Nanobody design against an HPr domain-containing protein from Eubacteriales

The site on this HPr domain-containing protein posed a mixed chemical problem. Its helices exposed methionine, isoleucine and phenylalanine side chains, bordered by serines, a tyrosine and charged loop residues. A binder had to cover the greasy patch without stranding the polar groups around it.

Target sequence: MLKKDVFFRTMSDIQNFNKIAFRCDYDVDLQQGKYLVDAKSIMGIFSMDVGKPLVLVLHTEEEEELLKFQDYFKEEIEG

Starting nanobody (VHH) sequence: QVQLVESGGGLVQAGGSLRLSCAASGRTSDIAVMGWFRRAPGKEREFVATINFITGRRFYTDSVKGRFTISRDHAKNTVSLQMNSLRPEDTAVYYCAAFTVYYRGGTLETEEYWGQGTRVTVSA

Structure prediction before any mutation:
């Protein structure tokens, strides 16, 4: 599994992130503390505190798959 | 289980207003978020608005910002969507949705529930 910190700035970020996750052939989760939801479920994403950082979890060994989500990486936001 | 019943749909002229309501019943204490989606003829279902029951945060799709307002009556487990300045492109079947979160055997379990929908038609 691959993990990366992410942060959503706008509603467009959330919708676009969800579309990318939906197209993945593997499971995609978002984690916040002990709270883990299926990122392919937009209702699941909205159940989290999305105004704060989340952990993206990709159920794949292909490290290049993280690049699909690079627009949402917390480190690029630097705030 | 959770059951969702939408109401308030109908026919309205462009520029008009409607208020949709969604009542939740059953095991409602586990609801973490409720929201509205819509499906226009020949199109995929799209997100409209949500309200998070834990944080109070609301989200709207861009095309409805400033026109639609989601609100919650916590005591009645009811969520409403006030739709103002309606446009013909808002014509759709509107669905209420709920997302539940609960522990079972040490595992956090989640479930989605959907209503049957209420039709909104906005005439030019």

All structures and binding effects described here were predicted by computation, and none was measured. Residues are numbered sequentially along each chain, not by an antibody scheme.

In the starting model, binder residues V33, F47, T50 and F59 gathered around target F46, while binder V33, F37, A97 and F99 touched target M43. Binder N52 hydrogen-bonded to the target backbone at F46 and S47, and binder D62 and E112 bonded to target S12 and S41, respectively. Each round applied one or more binder swaps to the best design so far, the current lead.

Round 1. F59M and Y103F were made together. Framework F59 had rested on target M11, F46 and V50, and Y103 in CDR3 had grazed target K34. Predicted affinity was higher, and this design became the current lead. M59 kept the old contacts and added target I14, while F103 settled against K34. Flexible methionine may have fitted the hydrophobic surface better than a rigid ring, though neither swap could be credited alone.

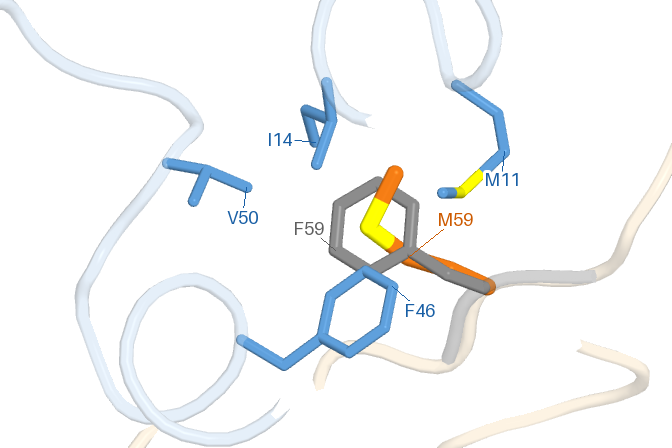
F59M with target M11, I14, F46 and V50, showing the old side chain in gray, the new one in orange and target residues in blue. These views use one predicted model apiece and draw its polar contacts as dashes; the text follows the consensus of the predictions, so the two can differ.

Round 2. M59F was paired with F103R. M59 had touched target M11, I14, F46 and V50, and F103 had lain against target K34. The pair was predicted to weaken binding. F59 reached only M11 and V50, R103 found no steady partner, and binder L108 lost target L36. Reduced packing at either position could have been responsible.

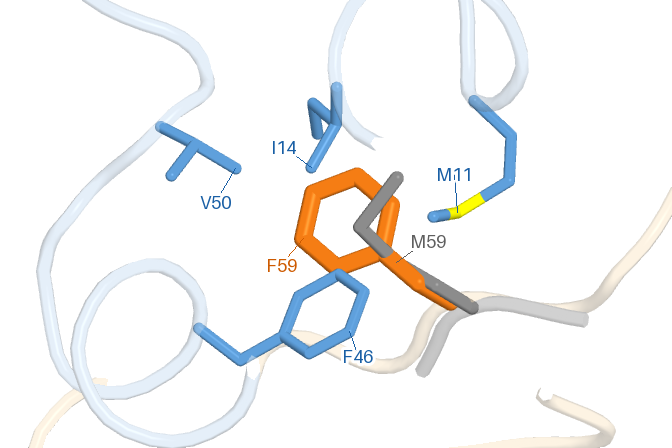
M59F with target M11, I14, F46 and V50.

Round 3. A97I enlarged a CDR3 residue that sat against target M43. Predicted affinity fell. I97 still touched M43, but binder M59 lost target I14, suggesting that the branched side chain nudged the partners out of their earlier fit.

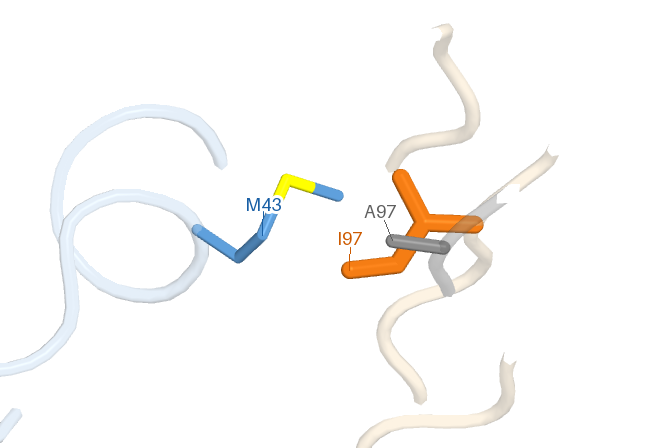
A97I beside target M43.

Round 4. M59F came with E112Y. M59 had covered the patch around target I14, while E112 in CDR3 had hydrogen-bonded to target S41 and touched M43. Predicted affinity was far lower. The complex could not be modelled with confidence, so there were no new contacts to interpret. Exchanging a hydrogen-bonding carboxylate for a bulky ring was one plausible cause.

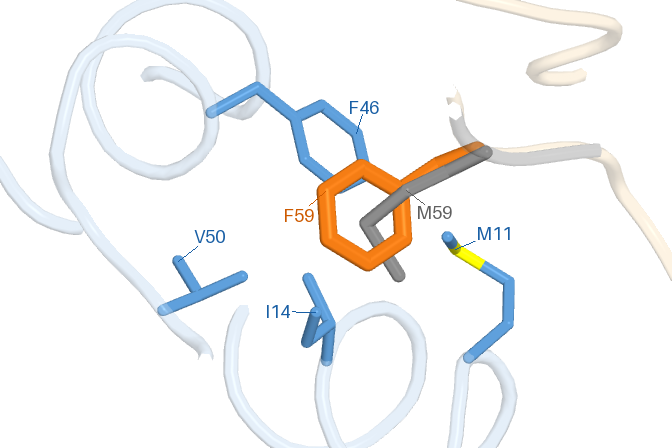
M59F shown with target M11, I14, F46 and V50.

Round 5. M59F was combined with L108K. M59 had held its hydrophobic patch, and L108 in CDR3 had leaned on target Y35 and L36. Binding was predicted to weaken. K108 kept Y35 and hydrogen-bonded to the L36 backbone, but F59 missed target I14 and F46, and binder F103 left target K34. The new bond apparently did not repay the lost packing.

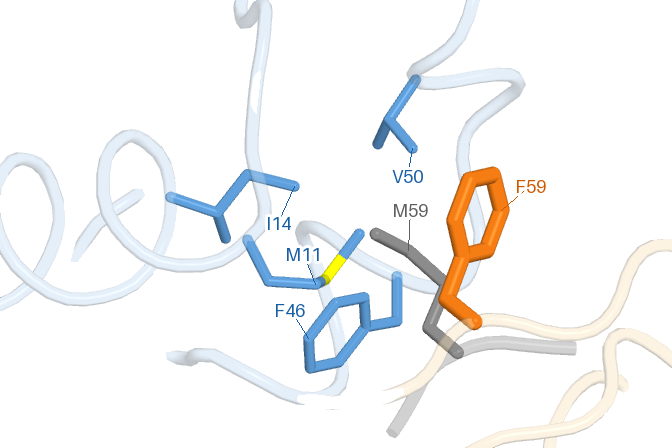
M59F near target M11, I14, F46 and V50.

Round 6. The swaps were N52W in CDR2 and V101Y in CDR3. N52 had hydrogen-bonded to the target backbone at F46, S47 and M48, and V101 had touched target Y35. Predicted affinity was lower. W52 kept only the F46 bond and lay against target M48 and D49, while Y101 touched Y35 and S47. Binder E44 gained a salt bridge to target K19 and binder F47 engaged target Q15, but binder V33, T55 and M59 each lost packing. Tryptophan probably could not reproduce asparagine's compact bonding pattern, although its effect was not isolated.

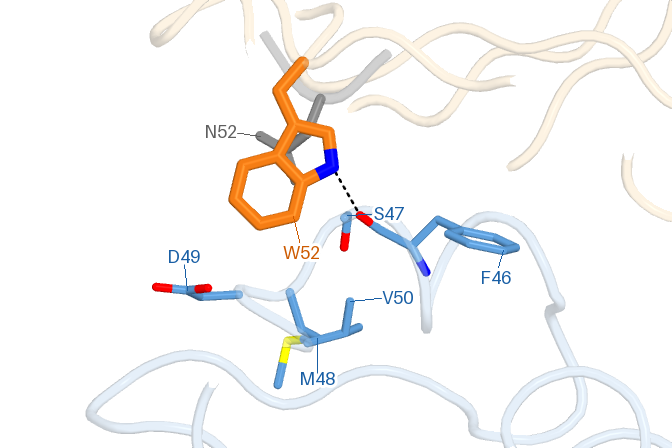
N52W with target F46, S47, M48, D49 and V50.

Round 7. A32L lengthened a CDR1 residue that had only brushed target S47. The swap was predicted to weaken binding. L32 made fuller contact with S47 and binder F47 gained target Q15, but binder N52 lost its backbone bonds to target F46 and S47, and binder T55 left target D49. The added bulk seemed to disturb the neighbouring CDR2 contacts.

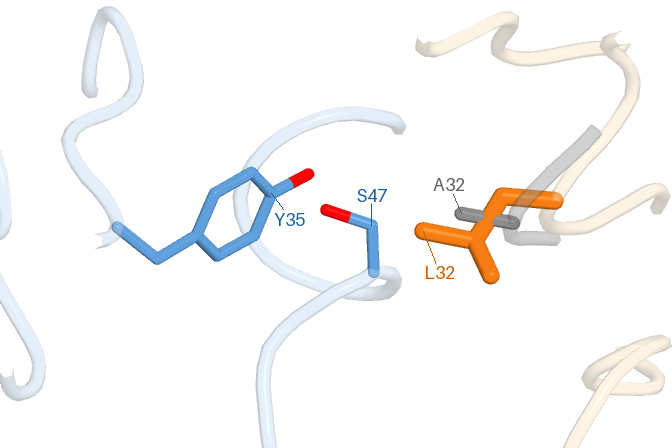
A32L near target Y35 and S47.

Round 8. F99H altered the CDR3 ring that had spanned target M43, G44 and S47. Predicted affinity dropped. H99 kept M43 and G44 but not S47, and binder E112 lost its packing against M43. A smaller, more polar ring likely covered this stretch of helix less well.

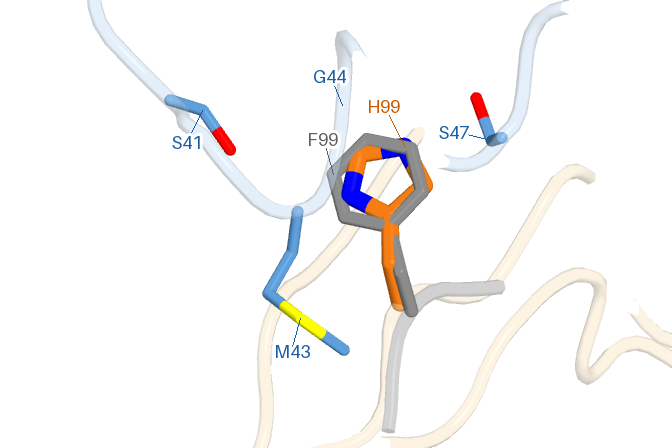
F99H with target S41, M43, G44 and S47.

Round 9. F99A removed the same ring from target M43, G44 and S47. Modelled binding was weaker than in the current lead. A99 touched only M43, and binder M59, F103 and L108 all lost packing, although contacts to target K19 and Q15 appeared. Glycine leaves a flat spot on a helix, which a methyl group was presumably too short to cover.

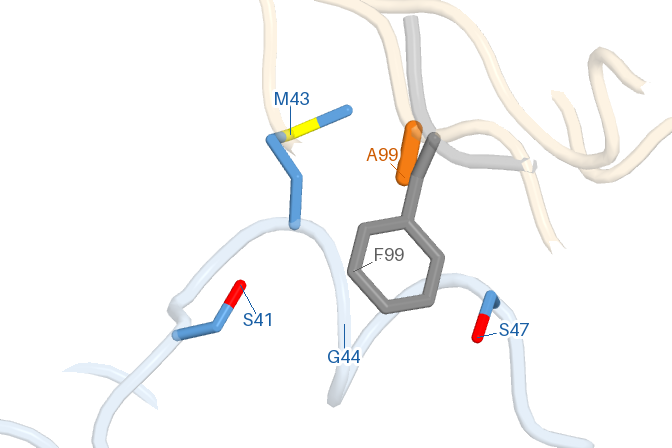
F99A with target S41, M43, G44 and S47.

Round 10. V33Y replaced a CDR1 valine nestled among target M43, F46 and S47. It was predicted to weaken binding sharply, and no reliable bound arrangement emerged. Tyrosine was probably too large for this central position.

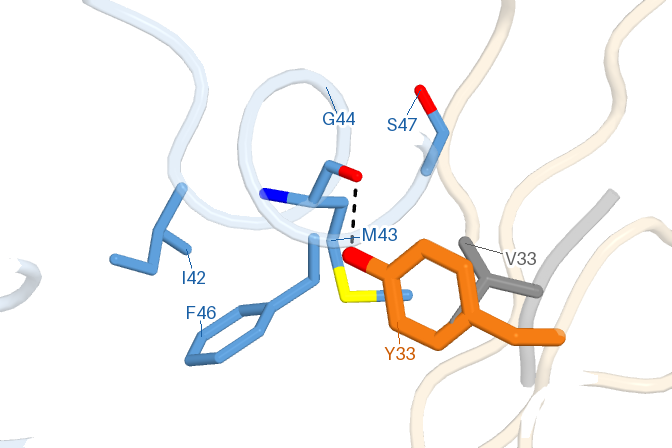
V33Y among target I42, M43, G44, F46 and S47.

Round 11. E112D shortened the acid that had bonded to target S41 and rested on M43. Predicted affinity declined. D112 kept the hydrogen bond but lost M43, while binder F47 picked up target Q15. With the charge unchanged, glutamate's extra methylene appeared to matter for reach and packing.

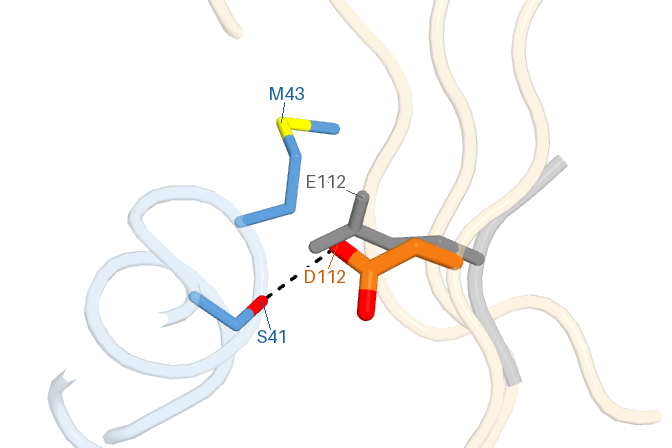
E112D beside target S41 and M43.

Round 12. F99N put an amide in place of the ring over target M43, G44 and S47. Predicted affinity fell steeply, and the binder could not be placed confidently. Since alanine had cost less, putting a polar group on this surface may have added a penalty beyond losing the ring.

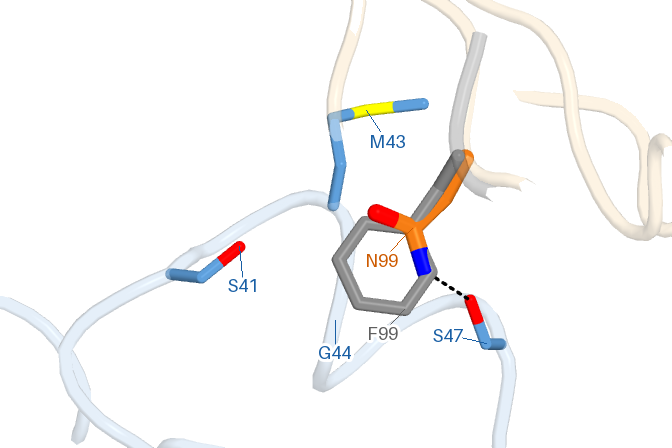
F99N with target S41, M43, G44 and S47.

Round 13. L108R changed the leucine lying on target Y35 and L36. Weaker binding was predicted. Like lysine earlier, R108 kept Y35 and bonded to the L36 backbone, and binder F103 again lost target K34. Binder V33 also lost target F46. A long cation here seemed to unsettle the surrounding packing.

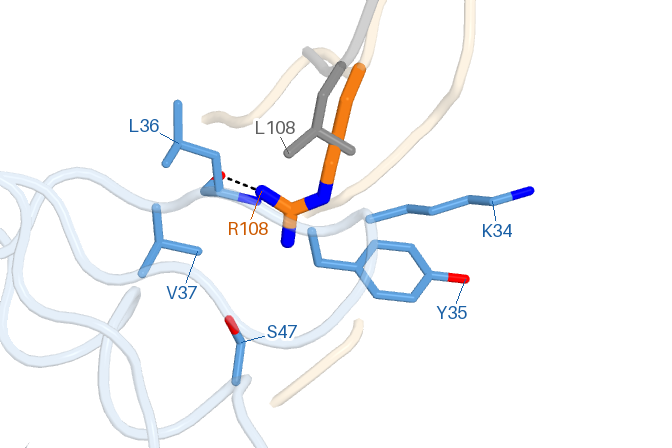
L108R with target K34, Y35, L36, V37 and S47.

Round 14. F99I and V101M were tried together, where F99 had covered target M43, G44 and S47 and V101 had touched target Y35. Predicted affinity was lower. I99 reached only M43, M101 stayed on Y35, and binder F47 gained target Q15. The contacts suggested that hydrophobicity could not replace a flat ring at position 99, though M101 may also have contributed.

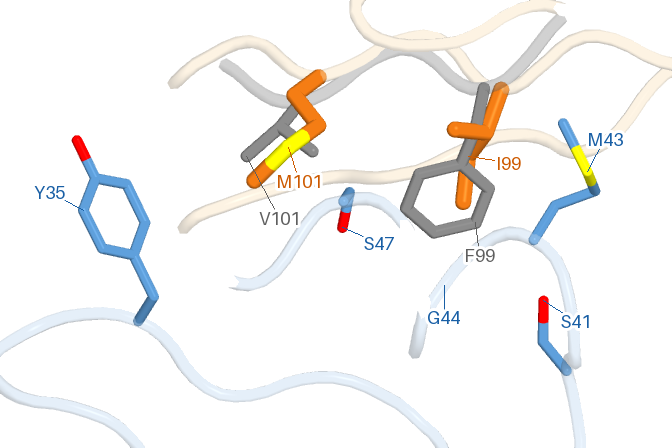
F99I and V101M with target Y35, S41, M43, G44 and S47.

Round 15. V101R replaced the valine resting on target Y35. It was predicted to strengthen binding greatly, and joined M59 and F103 in the current lead. R101 retained Y35 and added a hydrogen bond to the target backbone at S47. Its aliphatic stem likely preserved the packing while its guanidinium reached a carbonyl that valine could not engage.

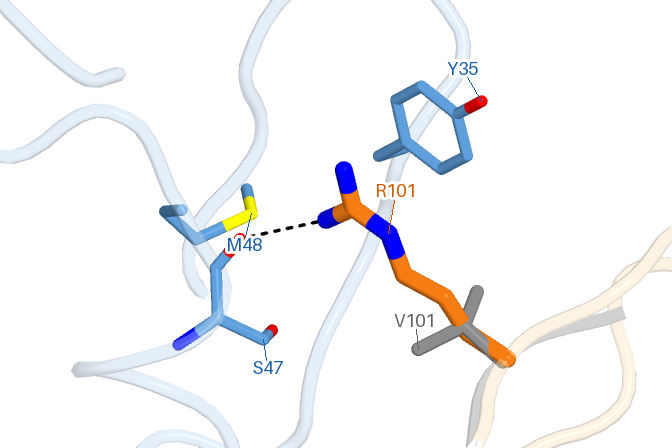
V101R with target Y35, S47 and M48.

Round 16. M59F and F103R were applied to the lead carrying R101, in which M59 had touched target M11, I14 and F46, and F103 had touched target K34 and Y35. Predicted affinity was much lower. F59 contacted only target F46 and V50, and R103 sat close to the positively charged K34. Repulsion and lost packing were both plausible contributors.

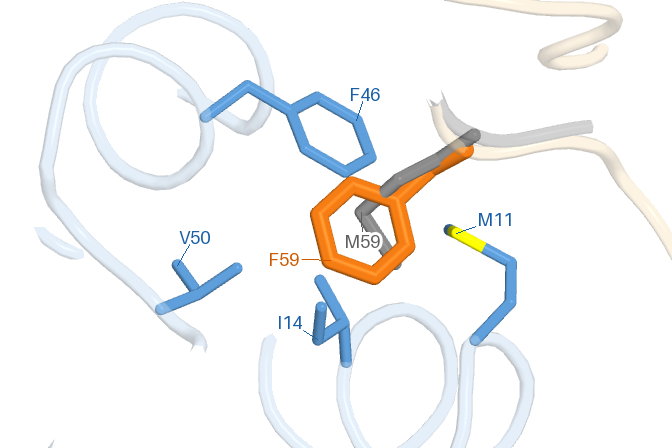
M59F alongside target M11, I14, F46 and V50.

The best design overall came from round 15 and carried F59M, V101R and Y103F. Its predicted affinity was far higher than that of the starting nanobody, and its interface was modelled with confidence.

Final sequence: QVQLVESGGGLVQAGGSLRLSCAASGRTSDIAVMGWFRRAPGKEREFVATINFITGRRMYTDSVKGRFTISRDHAKNTVSLQMNSLRPEDTAVYYCAAFTRYFRGGTLETEEYWGQGTRVTVSA

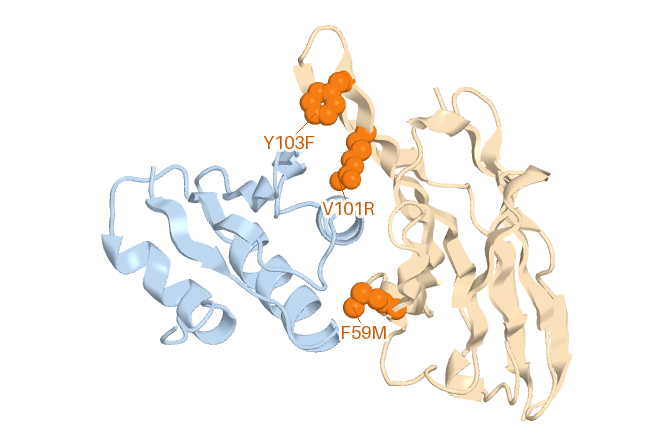
The final complex, with the target in pale blue, the binder in pale orange and the side chains that differ from the start as orange spheres.

Taken together, the predictions favored a closely fitted hydrophobic cover over target M43 and F46. On the binder, this meant small residues at V33 and A97, a flat nonpolar ring at F99, and support from F37, F47 and T50, which were never varied. M59 and F103 were favored as a pair, and L108 suited the target strand at Y35 and L36. Around that core, the models favored polar side chains of the right reach: binder N52 and R101 bonding to the target backbone, and binder E112 bonding to target S41.

The predictions argued against added bulk at binder positions 32, 33 and 97, replacing the phenyl ring at 99, shortening the acid at 112, and positive charge at 108. Arginine at 103, tryptophan at 52 and tyrosine at 112 also looked unfavorable, but were seen only alongside other swaps. The hydrogen bond that accompanied the largest predicted gain came from a side chain that also kept its existing packing.